# Fitting an antibody to a charged site on a DUF4286 protein

This site on a DUF4286 family protein from Paludibacter posed a mixed chemical problem. Acidic side chains clustered in and around a helix, a nearby loop offered a threonine and a lysine, and adjoining strands exposed a hydrophobic patch. An antibody had to cover the greasy surface while leaving the charges either paired or in water.

All the structures and binding outcomes described here came from a model, and none was measured.

Target sequence: MYIYNTTFCLEDSALDDWKSWLDEQYIPMMTADGSFTDVRIFRVLAENAGDSFSISVQFSVEALVNVQRWQKEKEQQMALDITRRFGTKVLYFSTVLEVLV

Starting antibody Fv: VH: QVQLVQSGAEVKKPGASVKVSCKASGYTISKYGTHWVRQAPGQRLEWMGDISKLYNKAGYNQKFKGRVTITRDTSASTAYMELSSLRSEDTAVYYCARGKNNAFDSWGQGTLVTVSS VL: DIVMTQSPLSLPVTPGEPASISCRSRQSLLRSNRNTYFAWYLQKPGQSPQLLIYKVSNRFSGVPDRFSGSGSGTDFTLKISRVEAEDVGVYYCFQDSGAQNTFGGGTKLEIK

In silico complex, binder last:
Amino acid sequence: MYIYNTTFCLEDSALDDWKSWLDEQYIPMMTADGSFTDVRIFRVLAENAGDSFSISVQFSVEALVNVQRWQKEKEQQMALDITRRFGTKVLYFSTVLEVLV
Amino acid sequence: QVQLVQSGAEVKKPGASVKVSCKASGYTISKYGTHWVRQAPGQRLEWMGDISKLYNKAGYNQKFKGRVTITRDTSASTAYMELSSLRSEDTAVYYCARGKNNAFDSWGQGTLVTVSS
Amino acid sequence: DIVMTQSPLSLPVTPGEPASISCRSRQSLLRSNRNTYFAWYLQKPGQSPQLLIYKVSNRFSGVPDRFSGSGSGTDFTLKISRVEAEDVGVYYCFQDSGAQNTFGGGTKLEIK
């Protein structure tokens, strides 16, 4: 069992539009084929958070091949969509976590 | 005192590239976005793009279609804008500006770039 | 891009008289957080632009209180209660509501 974590870094002015995009576009896209499930959303507590927001969006995924397929097939289009909608006000990076307990 | 000082005027031939520098003082350059705005003679202000405080992400006006590259050297407190494949229509004054409150609260003095054959 | 249309293009005024400059965006600038990221700049002859008003109605530091901004949605106005000779130049409206920033076409304020 794995967690696919994506941390979004947002300027304050993009937060509400990003929440709409998250709910209307991102979560539906990620969960469409059933590979990614059980979304959890966290505010990242960091010393530099006052200038921007960092929000972790995490999905359960059973196999690494599902992450690799998504990254190959979908991620570049998502990155273009983020840039088209938010410009430089939103960026992201992703990590894969293995569940140990 | 917040200040932005740009590199000097340049004369270029069509097809060349130009790289304009913008040195910031009085603030930490990586804590704010730096924007580039141009103004052709007698024309309106035109936003070209920015480099964000968010991990140096750069964004561009689609009009320029990959001809613009915006970078920042935090250790030198300097932002750069490079415009390639220059045309005579690119003759303009190029400004850098600091983004704050979703506006440009400090501007460089401008850099005249002349593109002539 | 969000097109910004200013009127008038040229505004001759007598010193001491009020002036009003309009800017209209092609689409609403109101965000879901109720904020509007709209600004006014003045470019005096031979100078870089300078910020006058940000977020519709907030005067930037050092801007005289004869300048005021108002508006919402698609319609915005800059007012100068009493024009002074130092106010001559080109006024630009500006929006930063999404991925692309745009300026209006400018309004040249002149003393007649």

Numbering runs sequentially along each chain, without an antibody numbering scheme. In each round, a script made substitutions in the best design so far, called the reference.

## Round 1: heavy-chain L54F, Y55K and N102H

In CDR-H2, heavy-chain L54 lay against target C9, L10, E11, K89 and L91, while its neighbour Y55 covered target C9 and L91. In CDR-H3, N102 hydrogen-bonded to target S13.

The variant came out behind in the prediction. F54 and H102 kept the old contacts, but K55 only grazed target L91. Taking a ring off the hydrophobic patch was the likeliest cost.

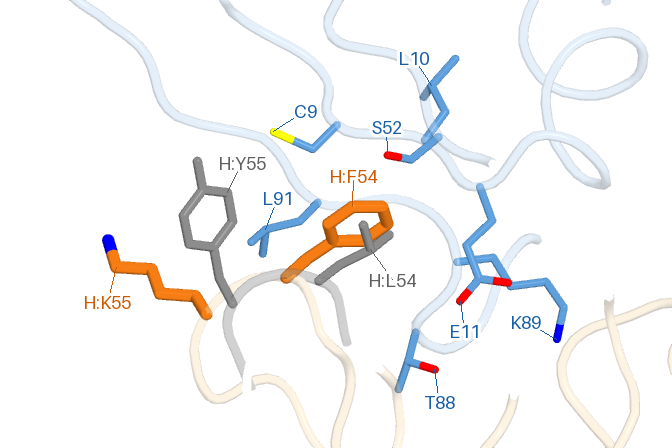
Heavy-chain L54F and Y55K near target C9, E11 and L91, with old side chains gray, new ones orange and target residues blue. These views use one predicted model apiece and draw its polar contacts as dashes; the text counts only contacts that most of the models share.

## Round 2: heavy-chain K57F and N102H

Heavy-chain K57, in CDR-H2, hydrogen-bonded to the target backbone at G87 and V90 and rested on T88 and L91. Heavy-chain N102 bonded to target S13.

This pair came out far behind, and the model could not place the antibody reliably. A rigid ring may have fitted poorly where flexible lysine had reached the backbone.

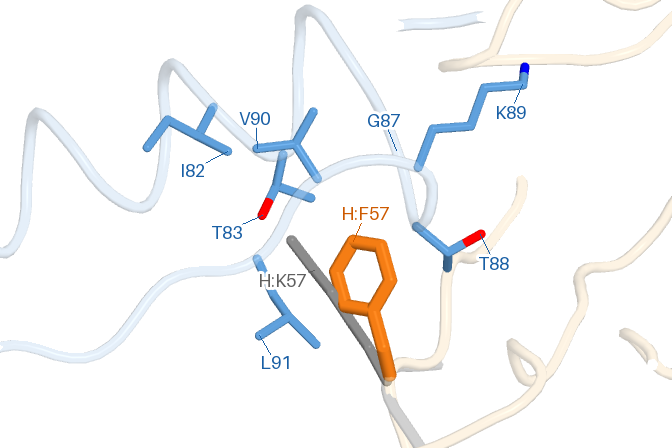
Heavy-chain K57F, overlaid on the earlier design's pose, near target G87, T88, V90 and L91.

## Round 3: heavy-chain K57W, light-chain R31W and Y37N

Besides the backbone-binding heavy-chain K57, this round changed CDR-L1, where R31 formed a salt bridge with target D17 and Y37 leaned on target S13.

The prediction put the variant far behind, with no dependable binding geometry. Another large ring at heavy-chain 57 was a suspect, as was removing the arginine's charge.

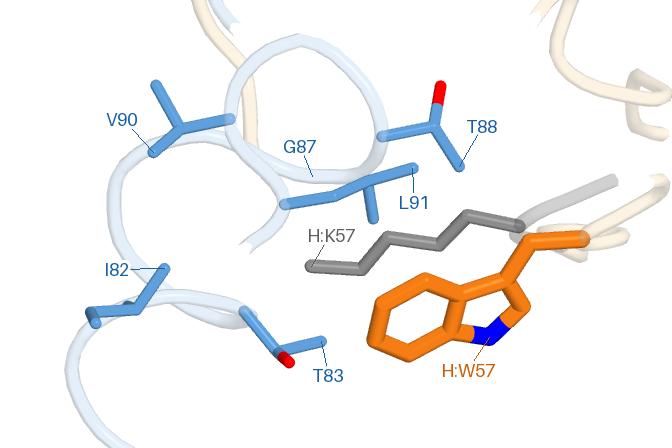
Heavy-chain K57W beside target G87, T88, V90 and L91.

## Round 4: heavy-chain K53S and Y55V

Heavy-chain K53 sat against target E11, and Y55, in the same loop, against target C9 and L91.

These substitutions came out far behind, leaving the antibody's placement uncertain. Valine may have been too short to cover the patch, though its effect could not be separated from losing a lysine beside an acid.

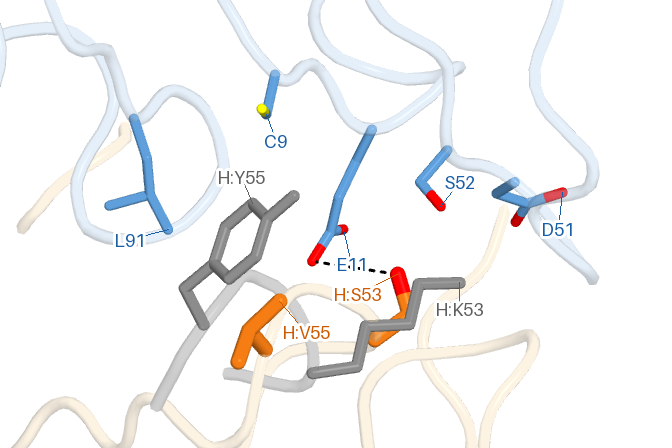
Heavy-chain K53S and Y55V with target C9, E11, D51 and L91.

## Round 5: heavy-chain S52V and light-chain G98T

Heavy-chain S52 hydrogen-bonded to target E11 and the backbone of target T88. Light-chain G98, in CDR-L3, used its own backbone to bond to target K89.

The result fell far behind, without a trustworthy complex to inspect. Branched side chains might have crowded the target loop, or threonine might have disturbed a backbone shape that glycine allowed.

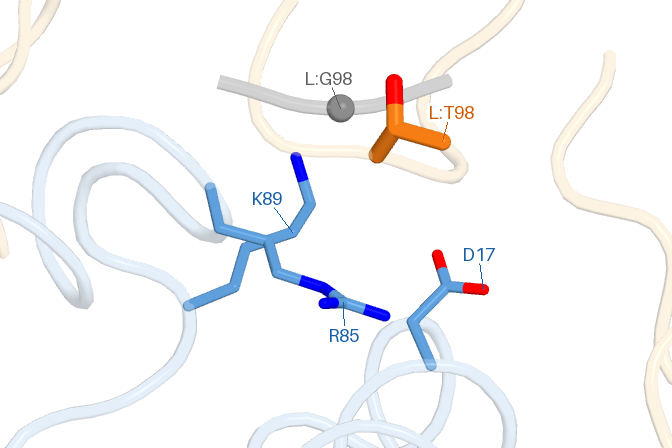
Light-chain G98T near target D17, R85 and K89.

## Round 6: heavy-chain G33S, L54K and K57A

Heavy-chain G33, in CDR-H1, had no lasting contact with the target. Heavy-chain L54 spanned the surface around target C9 and L91, and heavy-chain K57 held the target backbone at G87 and V90.

This combination came out ahead in the prediction and became the reference. S33 still had no steady partner, K54 only brushed target N48, and A57 rested on target L91. Heavy-chain S52 also lost its hold on target T88.

These thinner contacts did not explain the gain. Alanine may have spared the cost of partly burying a charge beside a leucine, but no substitution was tested alone.

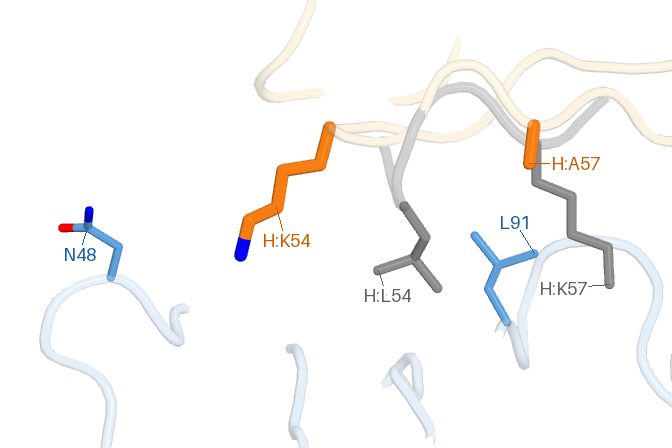
Heavy-chain L54K and K57A near target N48 and L91, with the old binder overlaid on the new pose.

## Round 7: light-chain S32H and A99W

Light-chain S32, in CDR-L1, skimmed target D16, while A99 in CDR-L3 nestled against target F86.

The variant landed far behind, and its position on the target was unresolved. Tryptophan plausibly overfilled a space suited to a methyl group, although histidine could have contributed.

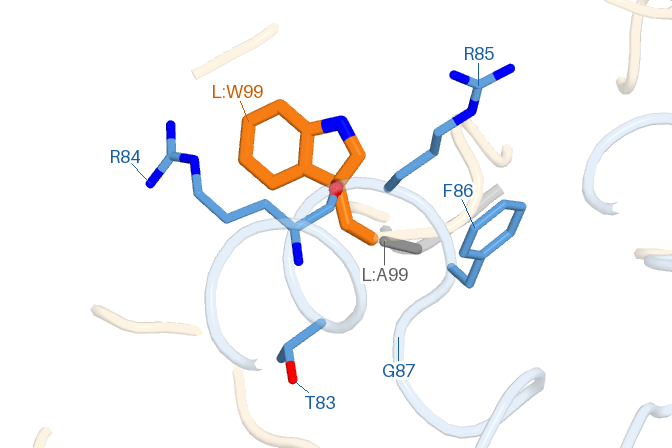
Light-chain A99W beside target R84, R85 and F86.

## Round 8: heavy-chain G99H and light-chain S97V

Neither heavy-chain G99 in CDR-H3 nor light-chain S97 in CDR-L3 touched the target consistently.

The pair came out ahead and was carried forward. H99 lightly met target E11 and D51, and V97 grazed target S13 and K89. Elsewhere, heavy-chain S52 regained contact with target T88, heavy-chain Y55 reached target F93, and light-chain S32 gained a backbone hydrogen bond to target D16. Heavy-chain N102 lost its bond to target S13. The benefit may have been indirect, with larger side chains settling the surrounding loops.

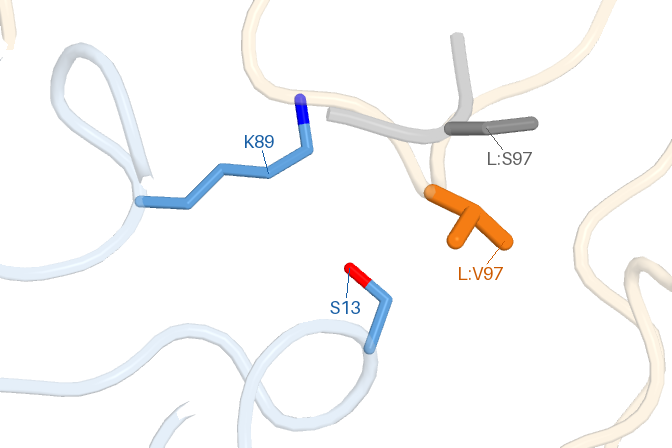
Light-chain S97V with target S13 and K89.

## Round 9: heavy-chain N102S, light-chain R31H and D96Y

Heavy-chain N102 now had only glancing contacts, while light-chain R31 paired with target D17. Light-chain D96, in CDR-L3, formed a salt bridge with target K89 and a backbone hydrogen bond to target S13, although it sat near the like-charged target E11.

In the prediction, this variant finished behind. S102 lost steady contact, H31 lay against target D16 and D17, and Y96 merely brushed target S13 and K89. Losing the salt bridges probably outweighed any relief from repulsion.

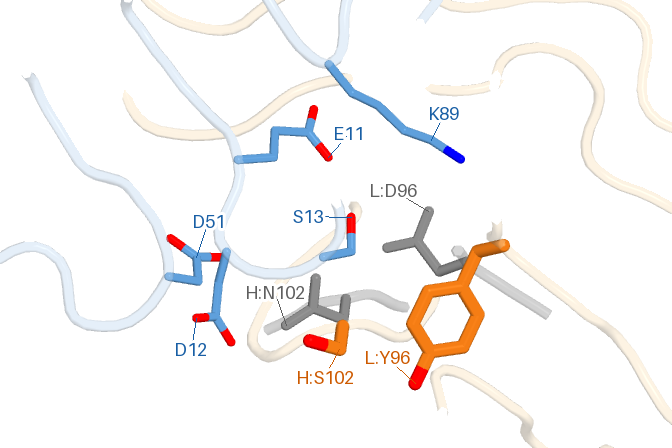
Light-chain D96Y and heavy-chain N102S near target E11, S13, D51 and K89.

## Round 10: light-chain N35G and D96E

Light-chain N35, in CDR-L1, just reached target D12, and light-chain D96 was paired with target K89.

These substitutions came out behind. G35 made no steady contact, and E96 had a backbone hydrogen bond to target K89 in place of the salt bridge. The bridge from light-chain R31 to target D17 also disappeared. Since glutamate preserved the charge, side-chain length seemed to matter too.

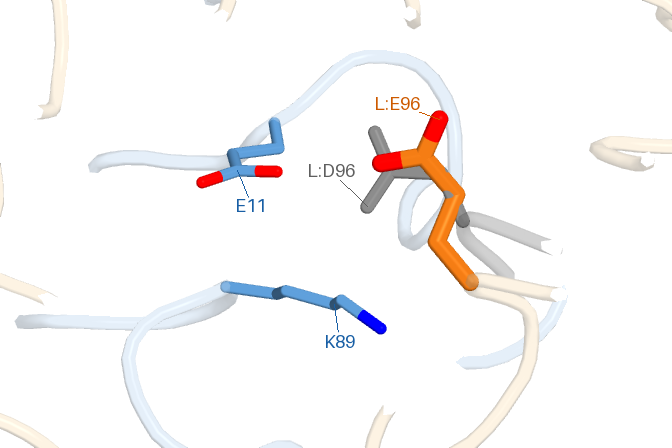
Light-chain D96E with target E11 and K89.

## Round 11: heavy-chain Y55F and light-chain V56G

Heavy-chain Y55 covered target C9, L91 and F93. Light-chain V56, in CDR-L2, had no regular target contact.

The prediction placed this variant ahead, making it the new reference. F55 covered the same residues, and G56 stayed out of the interface. Dropping the hydroxyl while keeping the ring may have suited the nonpolar patch, but an indirect effect of the glycine remained possible.

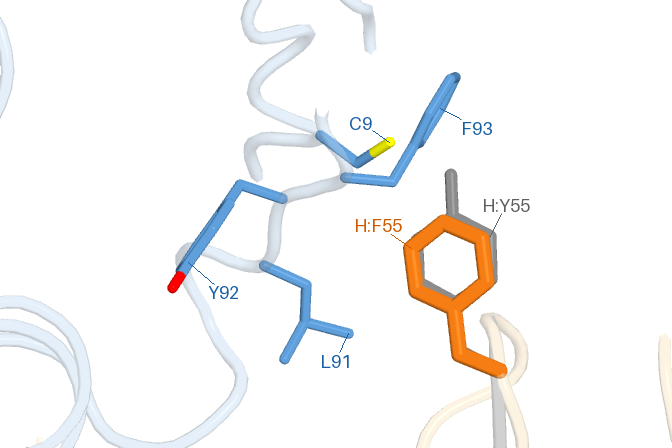
Heavy-chain Y55F beside target C9, L91, Y92 and F93.

## Round 12: heavy-chain S33A, light-chain R31K and Y37H

Heavy-chain S33 lacked a steady target partner. Light-chain R31 touched target D16 and bridged to D17, while light-chain Y37 hydrogen-bonded to target D12 and lay against D12 and S13.

This set came out far behind. A33 remained uninvolved, and K31 and H37 still touched the helix but lost the salt bridge and hydrogen bond, respectively. Light-chain D96 also lost its bridge to target K89. New hydrogen bonds, including those from heavy-chain N102 and light-chain N35 to target D12, apparently could not compensate. The reach and geometry of arginine and tyrosine may have mattered.

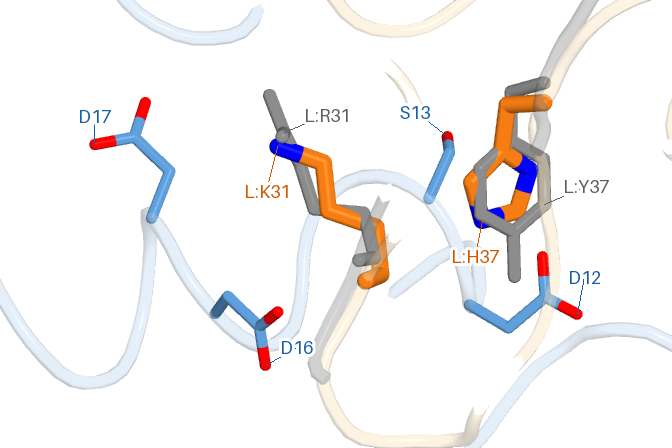
Light-chain Y37H and R31K with target D12, S13, D16 and D17.

## Round 13: heavy-chain A58T and light-chain Q100E

Heavy-chain A58, in CDR-H2, grazed target T88, and light-chain Q100, in CDR-L3, had no persistent contact.

The variant came out about level, so the reference stayed. T58 touched target T88 just as lightly and E100 found no partner, suggesting that both positions were peripheral.

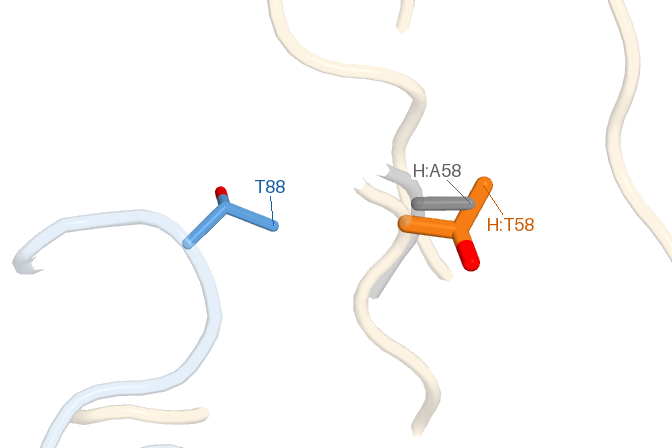
Heavy-chain A58T beside target T88.

## Round 14: heavy-chain A58T and light-chain T36N

The same heavy-chain substitution near target T88 was paired with a change at light-chain T36, a CDR-L1 residue without steady target contact.

The prediction was essentially a tie, and neither was kept. T58 remained marginal and N36 made no lasting contact. Heavy-chain K54 gained contact with target L91, with no evident benefit.

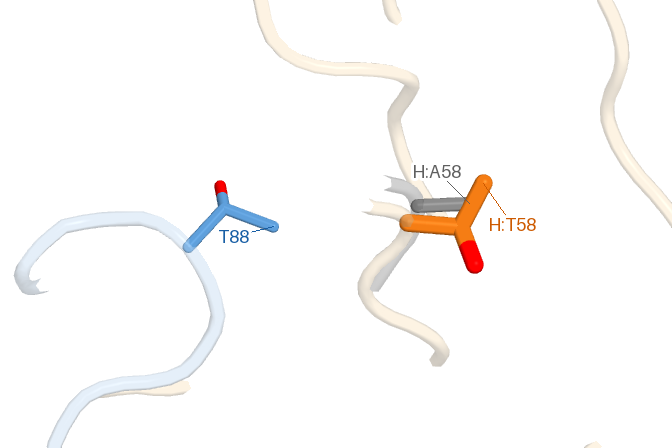
Target T88 next to heavy-chain A58T.

## Round 15: heavy-chain S52R and N102D, light-chain Y37E

Heavy-chain S52 rested on target T88, and heavy-chain N102 skimmed target E11, D12, S13 and D51. Light-chain Y37 hydrogen-bonded to target D12.

The combination dropped far behind, and no reliable arrangement emerged. The new carboxylates were probably repelled by the acidic surface, and arginine may have been too large for the serine's space.

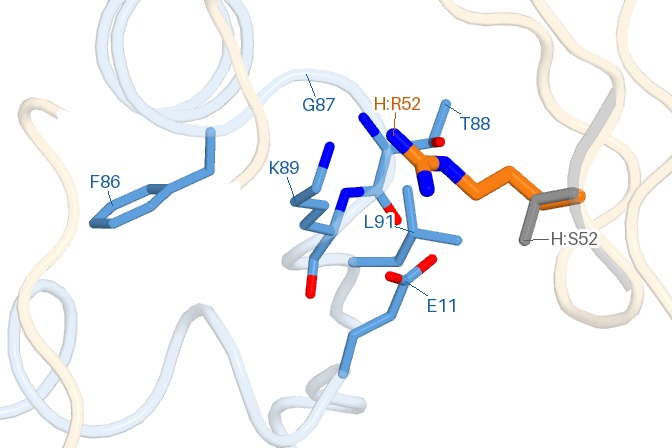
Heavy-chain S52R, overlaid on the earlier design's pose, near target E11, T88 and K89.

## Round 16: light-chain S32Y, A99S and N101E

Light-chain S32 hydrogen-bonded to target D16 through both backbone and side chain. In CDR-L3, A99 touched target F86, and N101 hydrogen-bonded to target K89.

This variant came out behind. Y32 kept the backbone bond but lost the side-chain one, S99 added a bond to the backbone of target R84, and E101 formed a salt bridge with target K89. The contacts gave no clear explanation, though the added polar pairings may not have repaid the cost of shedding water.

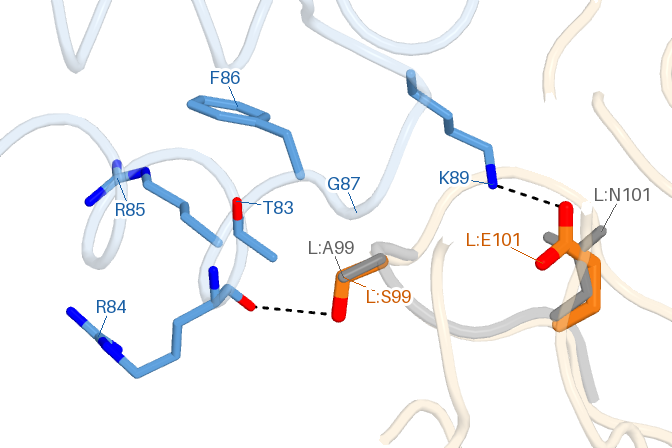
Light-chain A99S and N101E near target R84, F86 and K89.

## Round 17: heavy-chain N102S and light-chain N101S

Heavy-chain N102 lay loosely against target E11, D12, S13 and D51, while light-chain N101 bonded to target K89.

The pair finished roughly even with the reference and was not adopted. S102 only brushed target D51, and S101 only brushed target K89. Neither asparagine appeared essential, which also pointed toward the light-chain substitutions as the cost in round 9.

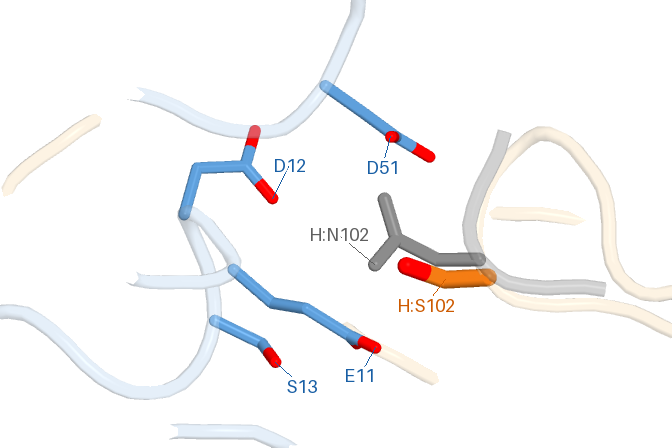
Heavy-chain N102S with target E11, D12, S13 and D51.

## The resulting design

The best design was the reference from round 11, which came out far ahead of the start in the prediction and had a confidently modelled interface. It carried heavy-chain G33S, L54K, Y55F, K57A and G99H, with light-chain V56G and S97V.

Final sequence: VH: QVQLVQSGAEVKKPGASVKVSCKASGYTISKYSTHWVRQAPGQRLEWMGDISKKFNAAGYNQKFKGRVTITRDTSASTAYMELSSLRSEDTAVYYCARHKNNAFDSWGQGTLVTVSS VL: DIVMTQSPLSLPVTPGEPASISCRSRQSLLRSNRNTYFAWYLQKPGQSPQLLIYKGSNRFSGVPDRFSGSGSGTDFTLKISRVEAEDVGVYYCFQDVGAQNTFGGGTKLEIK

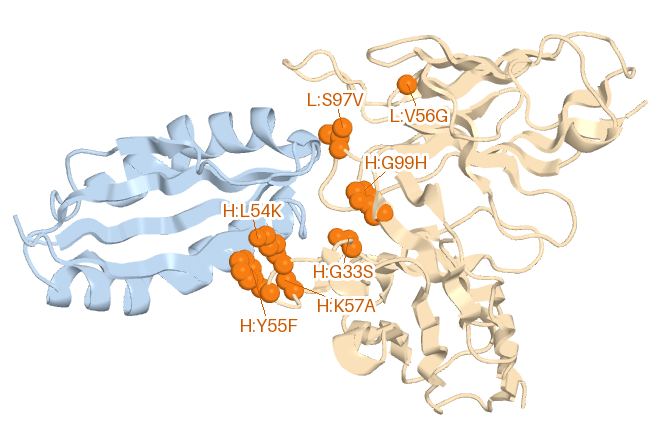
The whole final complex, with the target pale blue, the antibody pale orange and side chains that differ from the start as orange spheres.

## What this target wants from a binder

Because substitutions always came in groups, preferences at single positions remained inferences. Over target C9, L91 and F93, the predictions favored an aromatic ring at heavy-chain 55, with phenylalanine in the best design, flanked by heavy-chain K54 and a small A57. Nearby, heavy-chain D50 and S52 held target T88, and heavy-chain K53 formed a salt bridge with target D51.

On the polar side, they favored partners matched in shape as well as charge. Light-chain R31, S32 and Y37 met target D17, D16 and D12, respectively. Light-chain D96 and the backbone of light-chain G98 held target K89, while the small light-chain A99 fitted against target F86.

The predictions argued against rings at heavy-chain 57, extra bulk at heavy-chain 52 or light-chain 98 and 99, and new acids facing the acidic cluster. Even light-chain R31K and D96E, which conserved charge, appeared in variants that lost salt bridges and came out behind. Overall, the favored binder covered the hydrophobic patch, kept those salt bridges intact and presented small side chains to the target loop.